The target was a phage protein from Pectobacterium, possibly a single domain of it, and the binder was a helical minibinder of 77 residues.

Target sequence: MCSDNNDALLAVFSGEFSVSDDAWTLDAVRWGFVEKKKIIASLKGKMGSGPFNAEIELLWREELGDYFGRGEITYDNYRSEYKTNSFAIKIMASDIYIEDGICVIDDAEWLENGYPYSFYGDLERVVN

Starting binder: MSRRKRSRRERRRERENQRFVAYFVREARKMRKNGASKGAIRLAIYRAEKVLRRIDKSSEDHPTLEEALAILRALAA

In silico complex, binder last:
């Protein structure tokens, strides 16, 4: 079981994304790089069903050259009796990099029921 | 200031459009083959029309999405 959620973090970032749907907001509360090409992210935002939080782990897929993972959306019950919804994120290795203390995400897919939303942004390193 | 320096926003938008067009082509063909509820078909039309309005008419993606829309509209009739 890889239930160890306390993998050593190499770098942690936060910031706002832009999303392909102007009605959405999406922010990285934490976007952490972990050993062995893993990304652990805590996200928040707003979409059609209201404010939400999400947790996701992205793992490097060698054959495809990308980071990929599935997560669940938790809504704050605003205008909703919905349960948690599933989503996926895919980011090609060429579209994510760290430059001068900034984690740059040039393009990323947010897949919800197969529909390919996109997001991008520059995340700043978190300093305690 | 050269032509090489199209904004990152423009390049990203083009990739987004290509993803959407591919999605709608697949969905239209799947719905025609397997059937779909009228609600699912109408949602697909609404989304596809929204994307079509942002695609440059000179782009090869435009007629491709129009073909997918034609399939969807026929299913909705």
């Amino acid at each position: 079981m890889c239930s160890d959620n306390n993998d050593a973090l190499l770098a942690v970032f936060s910031g706002e994304f832009s999303v392909s749907d102007d009605a959405w907001t999406l922010d990285a509360v934490r976007w952490g790089f972990v050993e062995k090409k893993k990304i652990i992210a805590s996200l928040k935002g707003k979409m059609g069903s209201g404010p939400f939080n999400a947790e996701i782990e992205l793992l490097w897929r060698e054959e495809l050259g990308d980071y990929f993972g599935r997560g669940e959306i938790t809504y704050d019950n605003y205008r909703s009796e919905y349960k948690t919804n599933s989503f996926a994120i895919k980011i090609m290795a060429s579209d994510i990099y760290i430059e001068d203390g900034i984690c740059v995400i040039d393009d990323a897919e947010w897949l919800e029921n197969g529909y390919p939303y996109s997001f991008y942004g520059d995340l700043e390193r978190v300093v305690n | 200031m050269s032509r090489r320096k199209r904004s990152r926003r423009e390049r990203r938008r083009e990739r987004e459009n290509q993803r959407f067009v591919a999605y709608f082509v697949r969905e239209a063909r799947k719905m025609r083959k397997n059937g779909a509820s009228k609600g699912a078909i109408r949602l697909a039309i609404y989304r596809a029309e929204k994307v079509l309005r942002r695609i440059d008419k000179s782009s090869e993606d435009h007629p491709t999405l129009e073909e997918a829309l034609a399939i969807l509209r026929a299913l909705a009739a």

The site was an acidic stretch of strands and loops, including Asp95, Asp106, Asp107 and Glu109, beside a run of aromatic and small residues from Gly114 to Tyr120. The binder approached it mainly with helix 1, joined by Arg47 from helix 2. All structures and binding effects here were computed, and none was measured. Each variant was compared with the template, the best design up to that point, beginning with the starting binder.

## Variant 1: R8A/Y23I

With R8A/Y23I, predicted binding dropped sharply. In the template, binder Arg8 only grazed target Asp106, while binder Tyr23 lay against the target's Gly114, Tyr115 and Pro116. The variant could not be placed reliably on the target. Isoleucine may have been a poor substitute for a flat ring on that surface, but the two mutations could not be judged separately.

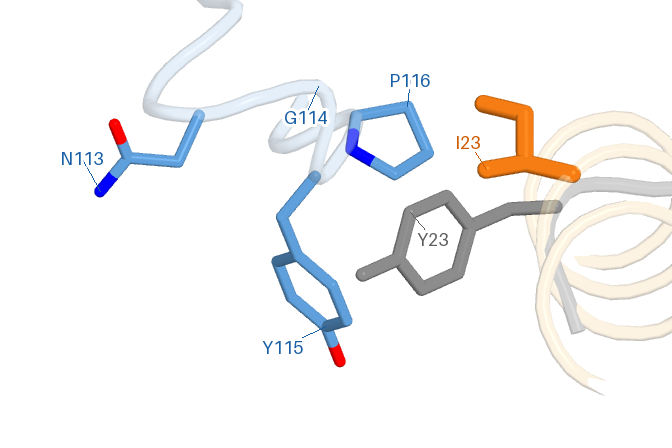
Y23I laid onto the template's pose, with the old side chain in gray, the new one in orange and target residues, including Gly114, Tyr115 and Pro116, in blue. Only one of the repeated predictions is pictured each time, with dashes for its possible hydrogen bonds; the text goes by what most predictions agree on, which may be fewer bonds.

## Variant 2: R8K/E16D

The R8K/E16D change decreased the binder's predicted affinity. Both mutations conserved charge, yet the model no longer settled on a binding mode. Binder Glu16 had rested against target Ser118, and aspartate, being shorter and less comfortable in a helix, may have served that spot poorly. A cost from lysine at position 8 was also possible.

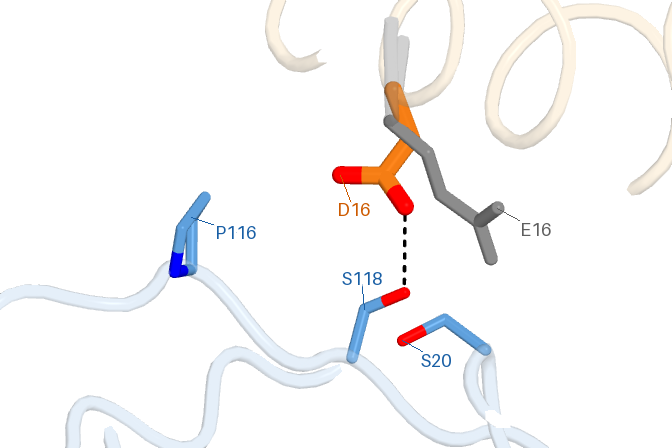
E16D near target Ser20, Pro116 and Ser118.

## Variant 3: R19K

Variant R19K came out as affinity-lowering in the prediction. Binder Arg19 had formed salt bridges with target Asp107 and Glu109, packed against Glu109 and hydrogen-bonded to Ser118. With lysine, the placement became uncertain. Positive charge alone was apparently insufficient, probably because arginine's broad guanidinium group can engage several partners more readily than lysine's single amine.

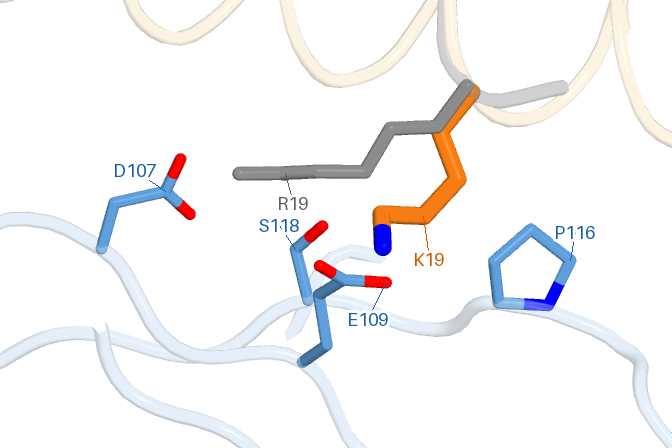
R19K laid onto the template's pose, with target Asp107, Glu109, Pro116 and Ser118.

## Variant 4: R15K/E16D

R15K/E16D was predicted to impair binding. Binder Arg15 had bridged the target's Asp95 and Asp107, and Glu16 had touched target Ser118. No dependable complex emerged. Lysine may have struggled to span the aspartates, although E16D, shared with variant 2, could also have been responsible.

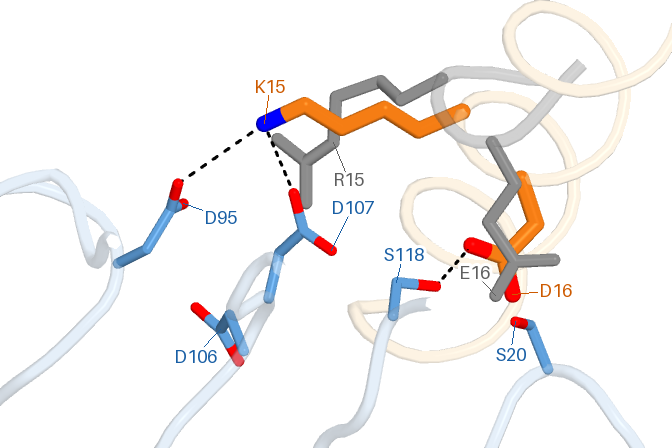
R15K/E16D with target Ser20, Asp95, Asp107 and Ser118.

## Variant 5: R15L

Modelled binding fell with R15L, and the binder's position on the target was left unresolved. Leucine suits a helix, but it offered no charge or hydrogen-bond donor to target Asp95 and Asp107. As a single mutation, this pointed to the value of the salt bridges made by binder Arg15.

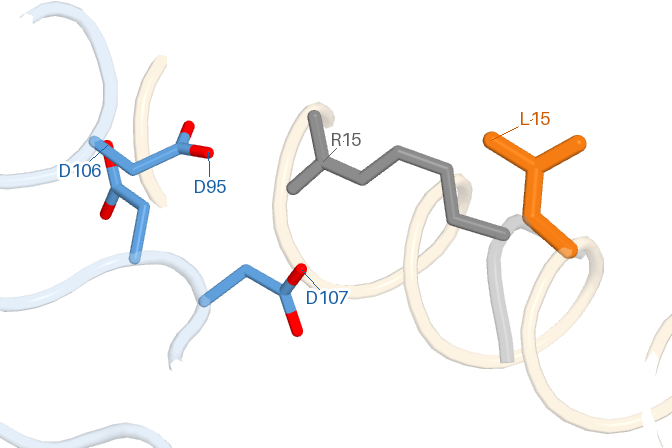
R15L beside target Asp95, Asp106 and Asp107.

## Variant 6: R15M/R47S

The R15M/R47S change greatly decreased computed affinity, with no trustworthy docking. Methionine removed the charge that binder position 15 had presented to target Asp95 and Asp107. On helix 2, serine was probably too short to reach target Tyr115, against which binder Arg47 had packed. Both helices were altered, so this variant alone could not apportion the loss.

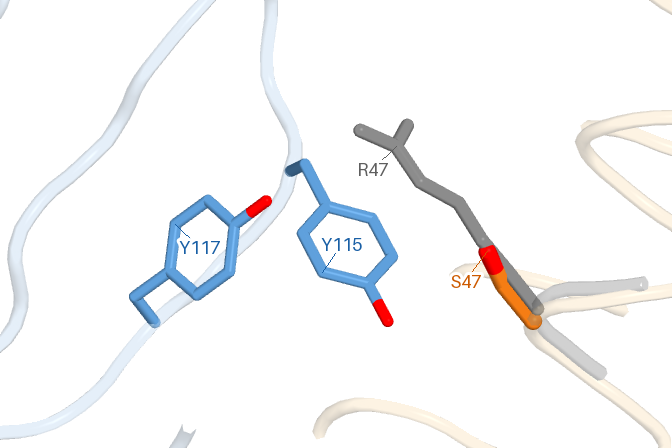
R47S laid onto the template's pose, near target Tyr115 and Tyr117.

## Variant 7: R8T/F20T

Variant R8T/F20T was predicted to be roughly affinity-preserving. Binder Thr8 packed against target Asp106, which Arg8 had only brushed. Binder Thr20 kept the contact that Phe20 had made with target Tyr115 but lost Pro116, and binder Arg47 also came away from Tyr115. Gains and losses may have cancelled, but the phenylalanine was evidently not indispensable. The template stayed unchanged.

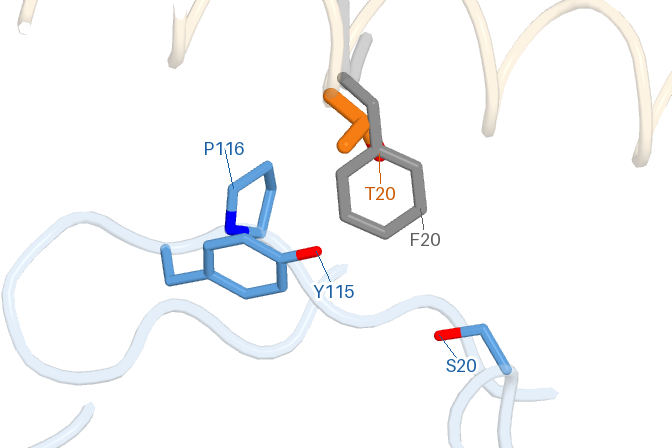
F20T with target Ser20, Tyr115 and Pro116.

## Variant 8: R15M

R15M on its own was expected to weaken binding, and it yielded no well-defined complex. Methionine is long and flexible like arginine, but cannot pair with target Asp95 or Asp107, so reach without charge seemed inadequate. The loss was smaller than in variant 6, suggesting that R47S had added a cost there.

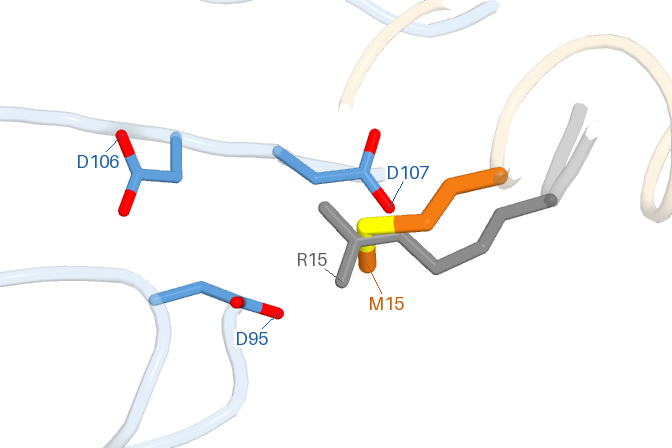
R15M facing target Asp95, Asp106 and Asp107.

## Variant 9: F20A

Given F20A, predicted binding rose. Binder Phe20 had packed against target Tyr115 and Pro116, whereas alanine made only glancing contact with them, so the gain did not come from added packing at this position. Perhaps the ring had been crowding the interface, or alanine steadied helix 1. F20A was carried into the template.

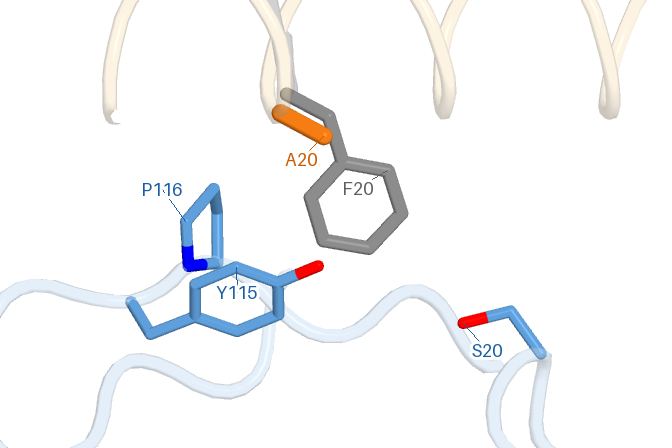
F20A near target Ser20, Tyr115 and Pro116.

## Variant 10: R19V/A20L

The R19V/A20L change cut predicted affinity severely and left the binding mode undetermined. Valine could not reproduce binder Arg19's bonds to target Asp107, Glu109 and Ser118, and was unlikely to match its packing on Pro116 in this template. Leucine also restored bulk beside target Tyr115. The loss of arginine fitted the R19K result, but leucine's share remained unknown.

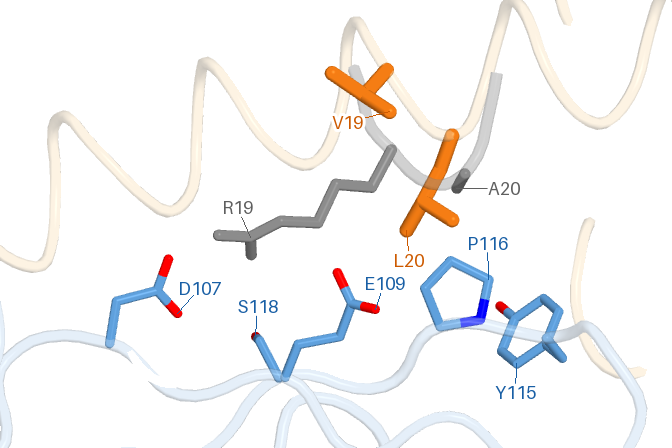
R19V/A20L with target Asp107, Glu109, Tyr115, Pro116 and Ser118.

## Variant 11: E16A/T64I

Variant E16A/T64I was computed to be strongly affinity-enhancing. In the template, binder Glu16 had hydrogen-bonded to target Ser20 and packed against Ser20 and Ser118. Alanine just skimmed those serines and Tyr120. Binder position 64, on helix 3, had no consistent contact with the target as either residue.

Nearby contacts rearranged. Binder Arg8 left target Asp106 and formed a salt bridge with Glu99, while binder Arg12 moved its backbone hydrogen bond from target Asp106 to Ile105 and gained packing on Gly121. A smaller, uncharged residue at position 16 may have let the helix seat better on this acidic surface, though Ile64 could have helped through the binder's fold. Both mutations entered the template.

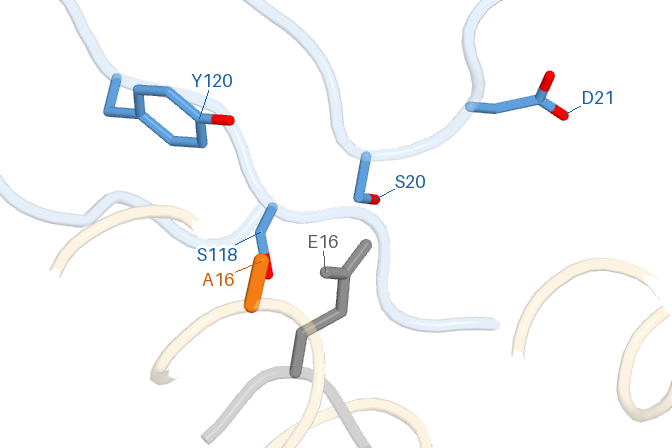
E16A with target Ser20, Asp21, Ser118 and Tyr120.

## Variant 12: A16Q

A16Q was predicted to impair binding badly. Glutamine packed against target Ser118, and much of the preceding rearrangement reversed. Binder Arg8 gave up target Glu99 and Asp122 for Asp106, and binder Arg12 returned its hydrogen bond from the Ile105 backbone to that of Asp106. Since glutamine is neutral and Ile64 was still present, small size seemed to matter at position 16, beyond simply removing a negative charge.

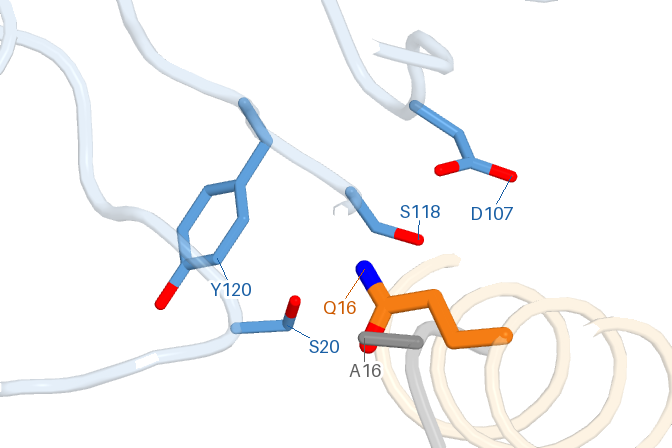
A16Q with target Ser20, Asp107, Ser118 and Tyr120.

## Variant 13: R54V

Computed binding fell steeply with R54V, and no reliable orientation was found. Binder Arg54, on helix 2, had hydrogen-bonded to the backbone of target Ser20, which a valine side chain cannot do. Valine's branching close to the backbone might also have disturbed the helix or its packing, so the lost bond was not necessarily the cause.

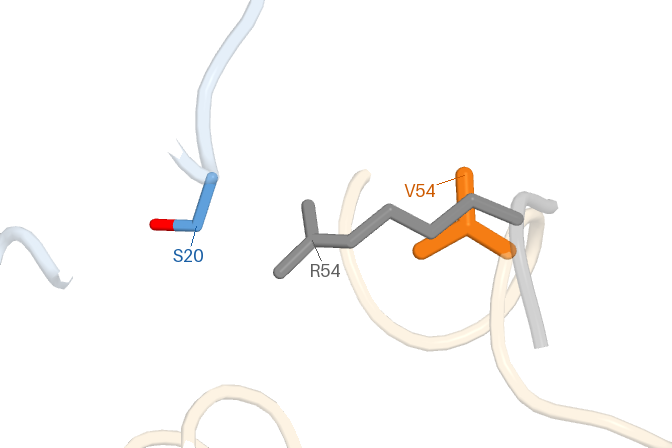
R54V near target Ser20.

## Variant 14: R8Q/Y23F

The R8Q/Y23F change lowered expected affinity by a wide margin, leaving the complex poorly defined. Binder Arg8 now formed salt bridges with target Glu99 and Asp122, which neutral glutamine could not retain. Phenylalanine preserved the ring that binder Tyr23 had laid against target Tyr115 and Pro116, but lacked its hydroxyl. The lost charge was the more obvious suspect, though neither mutation was tested alone.

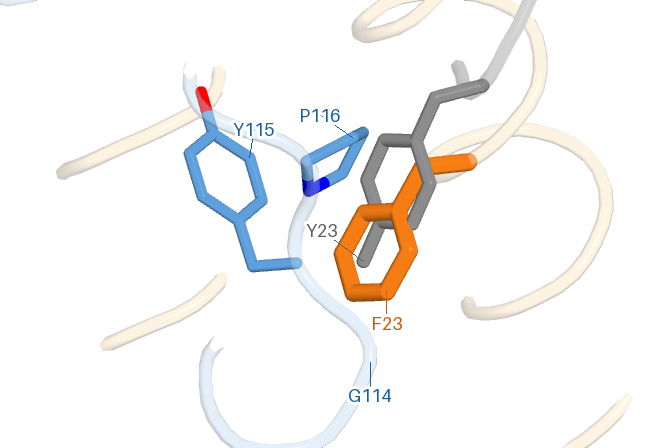
Y23F beside target Gly114, Tyr115 and Pro116.

## Variant 15: Y23K

Variant Y23K was modelled as strongly affinity-lowering, with no convincing placement on the target. A flexible, charged chain replaced the binder ring that had covered target Tyr115 and Pro116. Despite the target's overall acidity, this patch apparently preferred a broad packing surface to another positive charge.

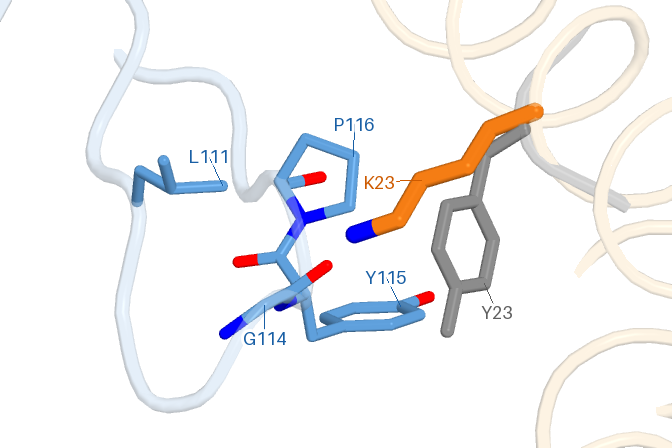
Y23K laid onto the template's pose, with target Leu111, Gly114, Tyr115 and Pro116.

## Variant 16: R12M

R12M was predicted to harm binding greatly. Binder Arg12 had formed salt bridges with target Asp106 and Asp122, hydrogen-bonded to the Ile105 backbone and packed on Asp106, Tyr120 and Gly121. With methionine the binder shifted, and the new side chain lay against the target's Ser18, Val19, Ser20, Ser118 and Tyr120.

Binder Arg8 took over the contacts with Ile105, Asp106 and Tyr120, abandoning Glu99, while binder Arg47 and Arg54 lost their hold on target Tyr115 and Ser20, respectively. That another arginine filled the vacancy suggested that this spot strongly favored one, and that Arg12 had helped set the helix's position.

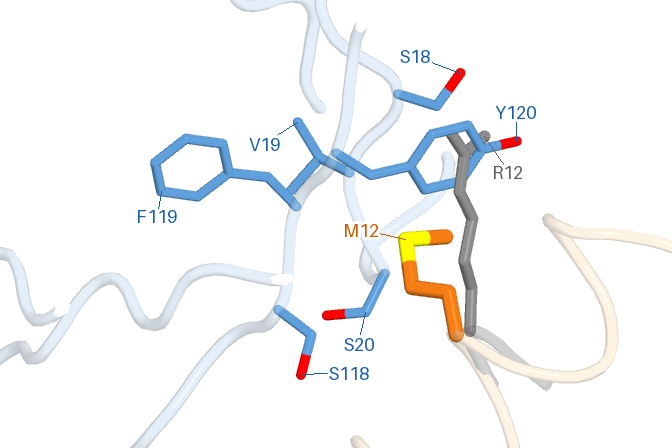
R12M with the template binder laid onto the new pose, near target Ser18, Val19, Ser20, Ser118 and Tyr120.

## Variant 17: R9E/R54G

With R9E/R54G, modelled binding rose. Binder Arg9 had made no lasting target contact, and its replacement sat near target Asp122, a normally unfavorable pairing of like charges. Binder Gly54 gave up the hydrogen bond to the target Ser20 backbone. These contacts did not explain the gain, although Glu9 might have eased repulsion within the arginine-rich helix 1.

The bond from Arg54 was evidently expendable here, so R54V may have suffered from valine itself, unless Glu9 offset the loss in this variant. Both mutations joined the template.

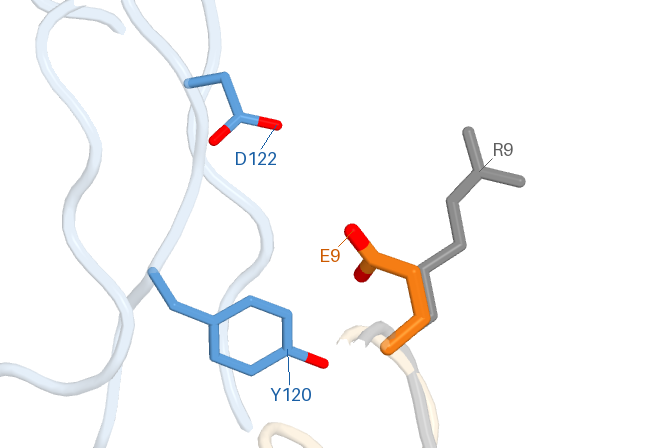
R9E near target Tyr120 and Asp122.

## Variant 18: R19A/R47W

The R19A/R47W change markedly decreased predicted affinity, and the model could not position the binder with any certainty. Alanine removed the side chain with which binder Arg19 had engaged target Asp107, Glu109, Pro116 and Ser118. Tryptophan could in principle have packed on target Tyr115 as binder Arg47 had, but any benefit or harm from it could not be separated from the loss of Arg19.

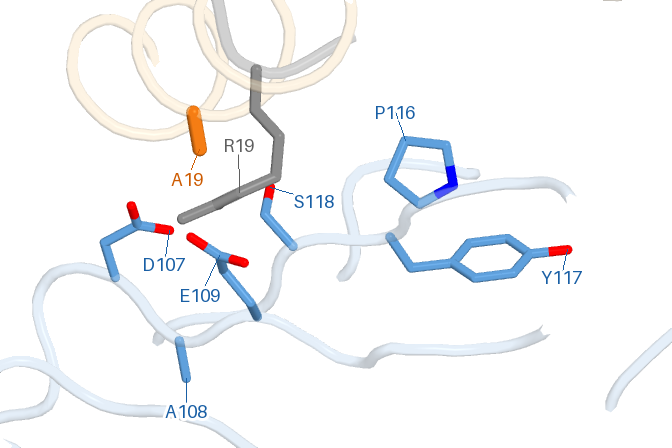
R19A with target Asp107, Glu109, Pro116 and Ser118.

## Variant 19: R8F/K50T

Variant R8F/K50T was calculated to be strongly affinity-lowering and gave no credible binding geometry. Binder Arg8 had paired with target Glu99, and binder Lys50, on helix 2, with target Asp21. Neither phenylalanine nor threonine can form a salt bridge, so the binder probably lost electrostatic support on both helices. Their separate contributions were not resolved.

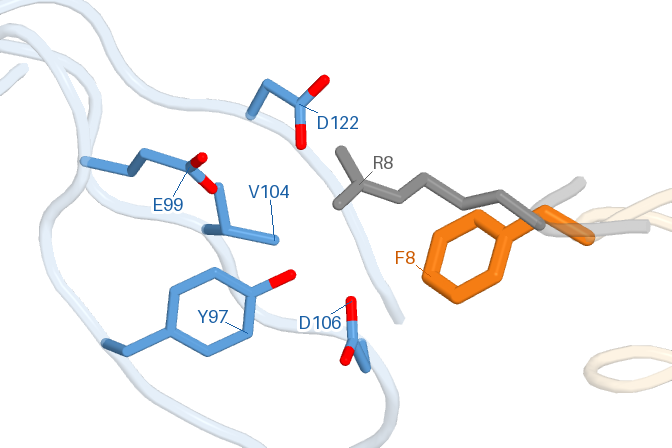
R8F with target Tyr97, Glu99, Val104, Asp106 and Asp122.

## The resulting design

The best design was variant 17, carrying R9E/E16A/F20A/R54G/T64I relative to the start. It was predicted to bind far better than the starting binder, with a confidently modelled interface.

Final binder: MSRRKRSREERRRERANQRAVAYFVREARKMRKNGASKGAIRLAIYRAEKVLRGIDKSSEDHPILEEALAILRALAA

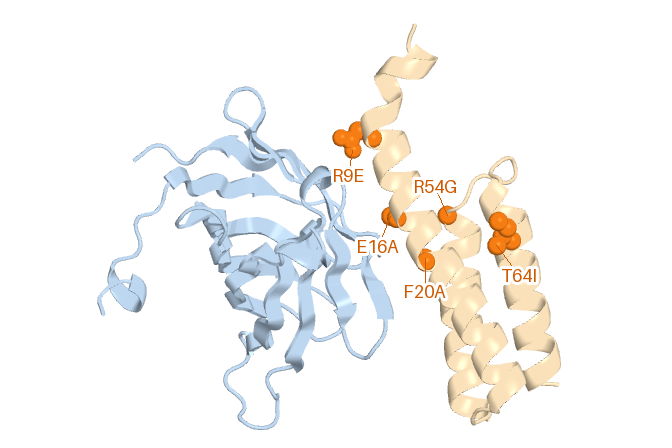
The whole final complex, with the target in pale blue, the binder in pale orange and side chains that differ from the start as orange spheres.

## What the predictions favored

Above all, the predictions favored a row of arginines on binder helix 1: Arg12 against target Asp106 and Asp122, Arg15 against Asp95 and Asp107, and Arg19 against Asp107, Glu109 and Ser118. Single mutations at each lowered predicted binding, and even lysine fell short at position 19. Binder Arg8 and Lys50 added salt bridges to target Glu99 and Asp21, though their importance was inferred only from double mutants.

Around target Tyr115 and Pro116, the favored partner was binder Tyr23, with Phe24 and Arg47 also packing on Tyr115. Between these anchors, alanine did best at binder positions 16 and 20, even though larger residues touched the target more. Binder Glu9, Gly54 and Ile64 arrived in paired mutations and had no individually established benefit.

The substitutions to avoid, on these predictions, were hydrophobic replacements for the central arginines, lysine at position 19 or 23, valine at 54, and extra bulk at 16 or 20. The preferred binder reached the target's carboxylates with arginine, covered the tyrosine and proline patch with aromatic rings, and kept the intervening side chains small.